A minibinder for the CARD domain of orangutan CARD8

The starting design is a 69-residue minibinder that sets its first two helices and their connecting loop against the CARD domain of caspase recruitment domain-containing protein 8 from Pongo abelii.

Target sequence: PAFSGAAFVKENHRQLQARMGDLKGVLDDLQDNEVLTENEKELVEQAKTRQSKNDTLLTMVEKKGDRALELLFRSISERDPYLVSYLRQQS

Starting design: NLKEKALDLFFEAISKEDLSKSESKIIYEFVKKVPPEEFFKFVKNLLKKIKDPKEALKAFIKKAKKVLN

Modelled complex:
């Protein structure tokens, strides 16, 4: 399918929410790709914990549709490759 | 699954801490190398002994590096 990365993100929401480790690069990528506005990036950054930031980001991008999720997947794959690799081996 | 339970406990305990790419690599290499029961026991004992998230992460990484060498 055209958006297999989007499917990965949706399928692994809980694990990504629990385990994504560094969102700074991901947020910059999504802003650069016009998935997030500056205000939306600030909303994610205001959450108090890494896991809360992850939840806010995932929920927000899922509402934007599969193209946005595909771009998120590409950014996560670059920035958190060992998490992505680990999750692929479990499926 | 004991490994997944242990990972969930650890990531929750350090949820205020960002992880570098280097730290992430070490975490997942260590998880893959260690038997599930040993990993679970290590995580439980670590979190019983160390309550500060920054110190727990440091101690985890230190142990993982030792084992991976």
């Amino acid at each position: 399918p055209a958006f297999s990365g989007a499917a990965f993100v949706k399928e692994n929401h809980r694990q990504l929410q629990a385990r994504m480790g560094d969102l700074k690069g991901v947020l910059d990528d999504l802003q650069d790709n016009e998935v997030l506005t500056e205000n939306e990036k600030e909303l994610v950054e205001q959450a108090k914990t890494r896991q809360s930031k992850n939840d806010t980001l995932l929920t927000m991008v899922e509402k934007k549709g599969d193209r946005a999720l595909e771009l998120l997947f590409r950014s996560i794959s670059e920035r958190d490759p060992y998490l992505v690799s680990y999750l692929r081996q479990q499926s | 699954n004991l490994k997944e339970k242990a990972l969930d406990l650890f990531f929750e305990a350090i949820s205020k801490e960002d992880l570098s790419k280097s730290e992430s690599k070490i975490i997942y290499e260590f998880v893959k190398k260690v038997p599930p029961e040993e990993f679970f026991k290590f995580v439980k004992n670590l979190l019983k002994k160390i309550k500060d998230p920054k110190e727990a992460l440091k101690a985890f990484i230190k142990k993982a590096k030792k084992v991976l060498n």

The interfaces are computer-generated, and the binding effects are predicted from them rather than measured.

On binder helix 1, E4 and D8 form salt bridges with target R19, and D8 also pairs with target R14. The loop hydrogen-bonds to the backbone of target G21 and R50. On helix 2, binder Y28 rests against target Y82, L83 and Y86. Each variant replaces binder residues in the best design so far.

What happens with D to Q at position 8, S to E at 15, L to Y at 19 and Y to R at 28?

Result: This variant is predicted to diminish binding greatly and is dropped. No reliable pose emerges. Removing D8's charge and Y28's aromatic ring could both be costly, but their effects cannot be separated from the loop replacements.

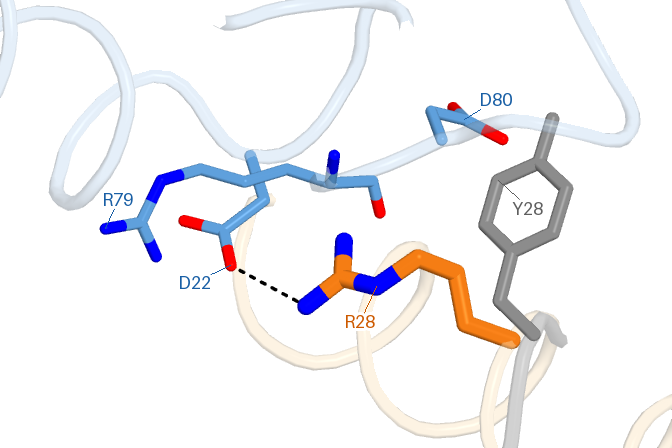
Y to R at position 28, with the old binder overlaid on the new pose, the old side chain gray, the new orange, and target D22, R79 and D80 blue. In every panel, a dashed line is a polar contact in that particular model; the discussion ignores those that don't recur across predictions.

How do K to E at position 5, L to I at 19 and K to R at 41 fare?

Result: They are predicted to boost binding and are carried forward. Like leucine, binder I19 lies against target G21 and bonds to its backbone, while positions 5 and 41 make no lasting contact. Binder E4 switches its salt bridge from target R19 to R14. No single replacement can be credited.

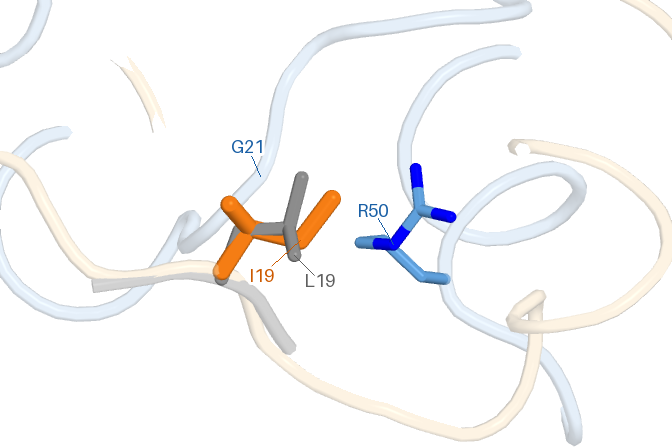
L to I at position 19, with target G21 and R50.

What does E to H at position 12 do?

Result: Predicted binding is about the same, so E12 stays. Both side chains only graze target Q51 from helix 1, which may be why the change in charge matters little.

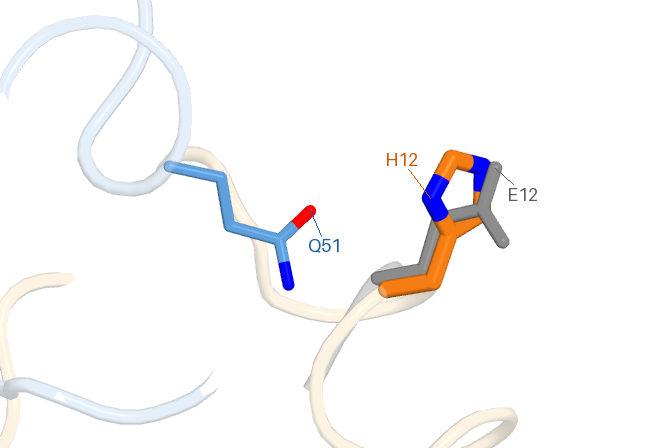
E to H at position 12, with target Q51.

What follows from I to L at position 19, K to N at 32, E to K at 37 and K to E at 63?

Result: The set is predicted to diminish binding and is discarded. Binder L19 still touches target G21 but loses the backbone bond, and binder D8 loses its salt bridge to target R14. Position 32 remains marginal, and 37 and 63 have no steady contact. Leucine made that backbone bond in the starting design, so it cannot simply be blamed.

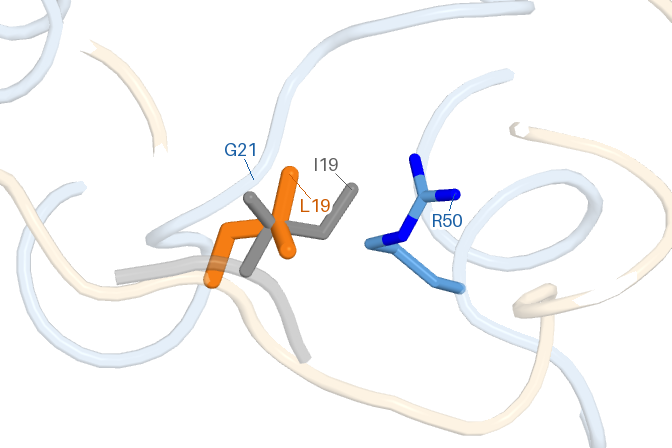
I to L at position 19, with target G21 and R50.

What is the effect of Y to I at position 28?

Result: This replacement alone is predicted to diminish binding sharply, so Y28 stays. The binder no longer docks convincingly. Isoleucine is hydrophobic, but probably cannot span target Y82, L83 and Y86 as the broad tyrosine ring does.

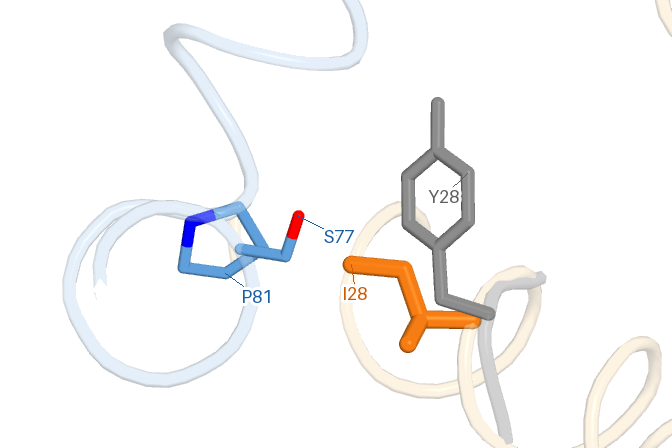
Y to I at position 28, with the old binder overlaid on the new pose and target S77 and P81 drawn.

How does D to E at position 18 compare?

Result: It is predicted to boost binding and joins the best design so far. This loop residue remains near the like charge of target D22 but no longer presses against it. The longer side chain may let the acids avoid each other. Binder E4 also returns from target R14 to R19.

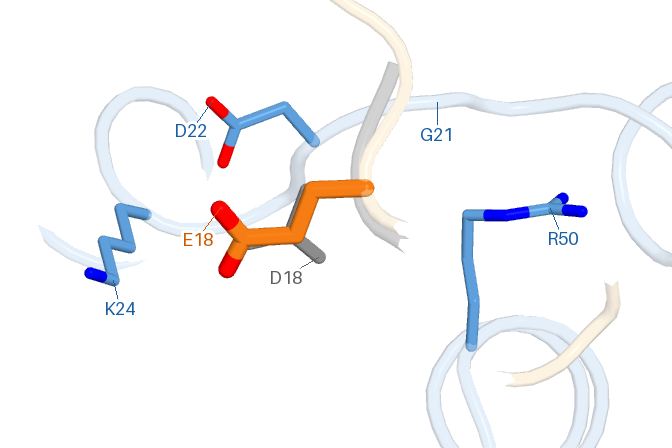
D to E at position 18, with target G21, D22, K24 and R50.

What about E to D at position 18, K to R at 21 and K to N at 32?

Result: Little change in binding is predicted, and none is kept. Binder R21 still lies against target R79, P81 and Y82 but lacks lysine's bond to the target E78 backbone. The shorter binder N32 only brushes target Y86 and Q89. The contacts do not explain why these losses and the return to D18 are tolerated.

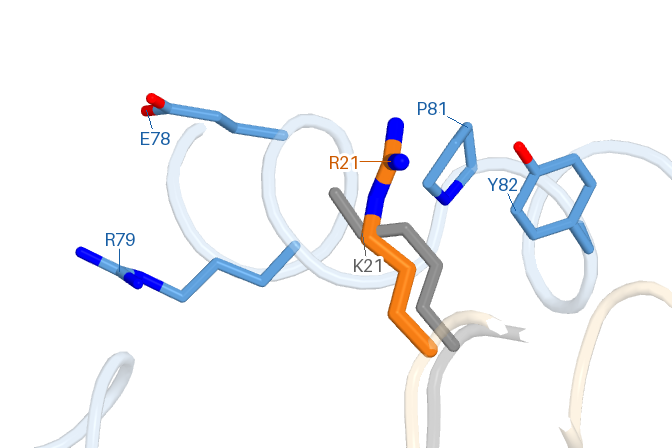
K to R at position 21, with target E78, R79, P81 and Y82.

What comes of I to Q at position 14, E to I at 18 and K to M at 25?

Result: Together they are predicted to diminish binding greatly and are rejected. Previously, binder I14 bonded through its backbone to target R50, and binder K25 leaned on target Y82. Without a dependable new pose, the cause remains unclear.

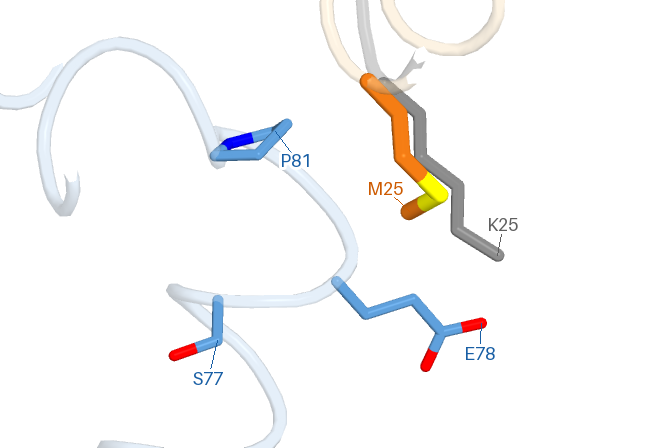
K to M at position 25, with the old binder overlaid on the new pose and target S77, E78 and P81 drawn.

How do I to D at position 14, K to V at 21 and K to Q at 32 perform?

Result: Predicted binding holds roughly level, and the variant is set aside. Binder D14 adds a salt bridge to target R50, while the small V21 keeps only target Y82 among lysine's partners. Binder Q32 preserves the contacts with target Y86 and Q89. Gains and losses may cancel.

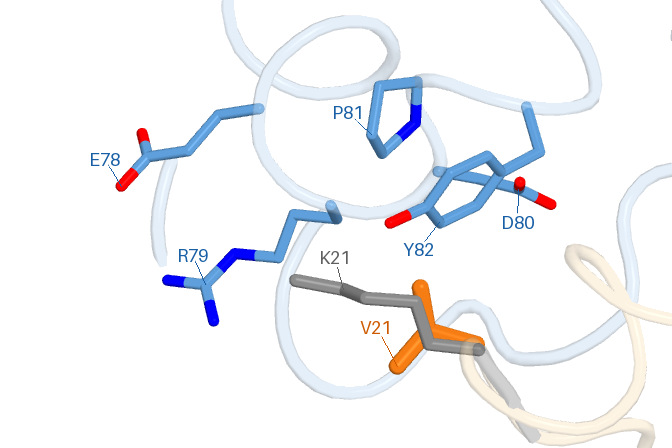
K to V at position 21, with target E78, R79, D80, P81 and Y82.

What happens with S to A at position 15?

Result: Alanine is predicted to diminish binding severely, and the variant is dropped. Serine hydrogen-bonded to target T49 and the target Q51 backbone. Losing its hydroxyl may unsettle the loop in this sequence, though the new pose is too uncertain to tell.

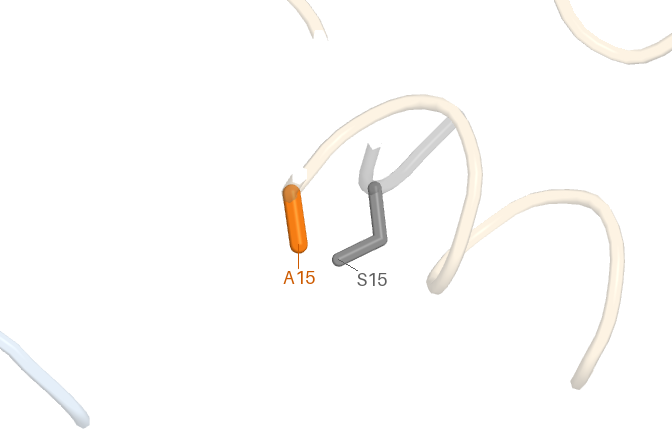
S to A at position 15, with the old binder overlaid on the new pose.

What does K to F at position 32 do?

Result: It is predicted to diminish binding, so lysine stays. The ring touches target Y86 and Q89 but cannot reproduce lysine's hydrogen bond to Q89. Asparagine also lacked that bond in a neutral variant, so polarity or size may matter more.

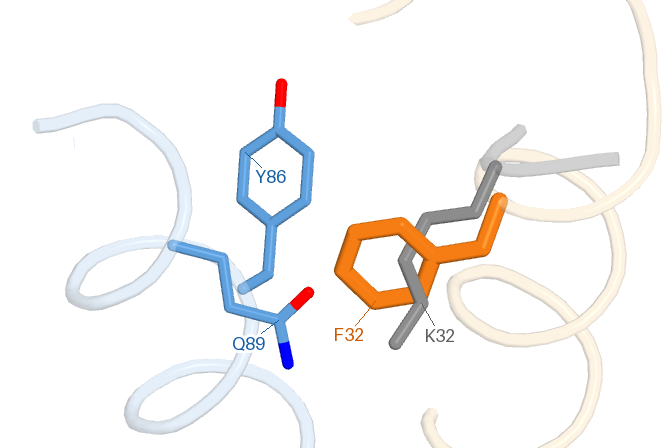
K to F at position 32, with target Y86 and Q89.

How does E to V at position 17 fare?

Result: Valine is predicted to diminish binding greatly and is not kept. Its own backbone bond to target R50 survives, but those from binder F11 and S15 disappear. A side chain branched close to the backbone may distort the loop.

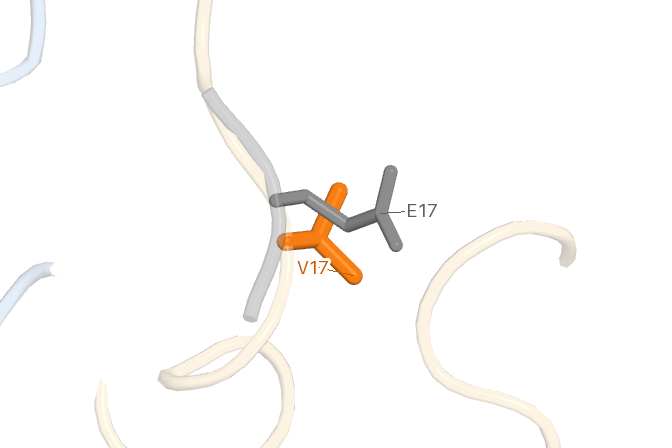
E to V at position 17.

What follows from E to D at position 12, S to A at 15, K to Q at 21 and E to K at 55?

Result: This combination is predicted to boost binding and is carried forward. Binder D12 hydrogen-bonds to target Q51, which glutamate only grazed, and binder A15 pairs backbones with target R50 and Q51. Binder Q21 bonds to the backbone of target R79 instead of E78, while position 55 has no steady contact. Since A15 alone fared poorly, its companions apparently compensate, perhaps through D12's new bond.

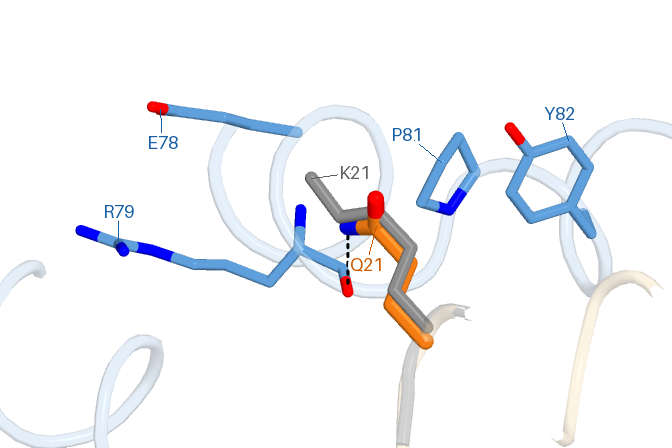
K to Q at position 21, with target E78, R79, P81 and Y82.

What is the effect of K to D at position 16?

Result: Binding is predicted to be essentially unchanged, and K16 stays. Either loop residue rests against target T49, suggesting that this contact is indifferent to charge.

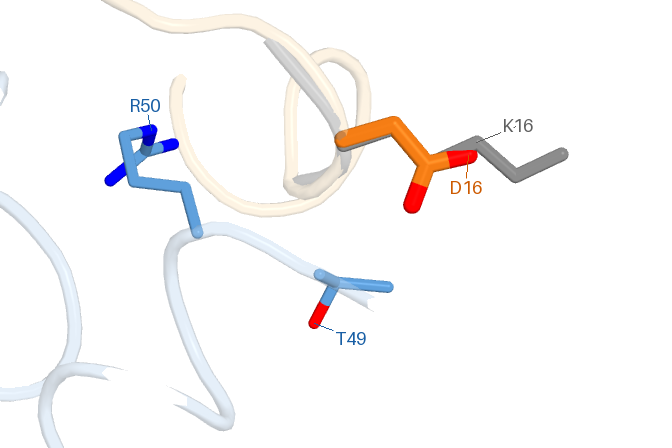
K to D at position 16, with target T49 and R50.

The best design overall carries E5, D12, A15, E18, I19, Q21, R41 and K55, which together are predicted to boost binding greatly over the start.

Final design: NLKEEALDLFFDAIAKEEISQSESKIIYEFVKKVPPEEFFRFVKNLLKKIKDPKKALKAFIKKAKKVLN

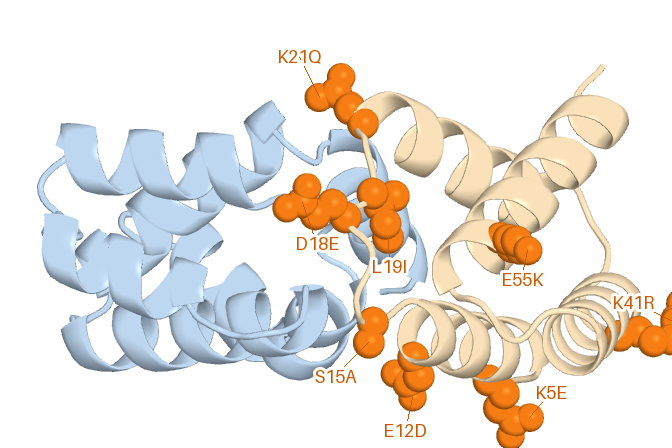
The final complex, with the target pale blue, the binder pale orange and side chains that differ from the start as orange spheres.

The predictions favor acids at binder positions 4 and 8 facing target R14 and R19, with hydrophobic L7 and F11 alongside. On helix 2 they favor tyrosine at 28 against target Y82, L83 and Y86, and a polar side chain at 32. Binder positions 16 and 21 appear more tolerant.

In the loop, they favor preserving backbone bonds to target G21, R50 and Q51, with glutamate at binder positions 17 and 18 and an aliphatic residue at 19. They argue against isoleucine at 28, phenylalanine at 32, valine at 17, and alanine at 15 introduced on its own.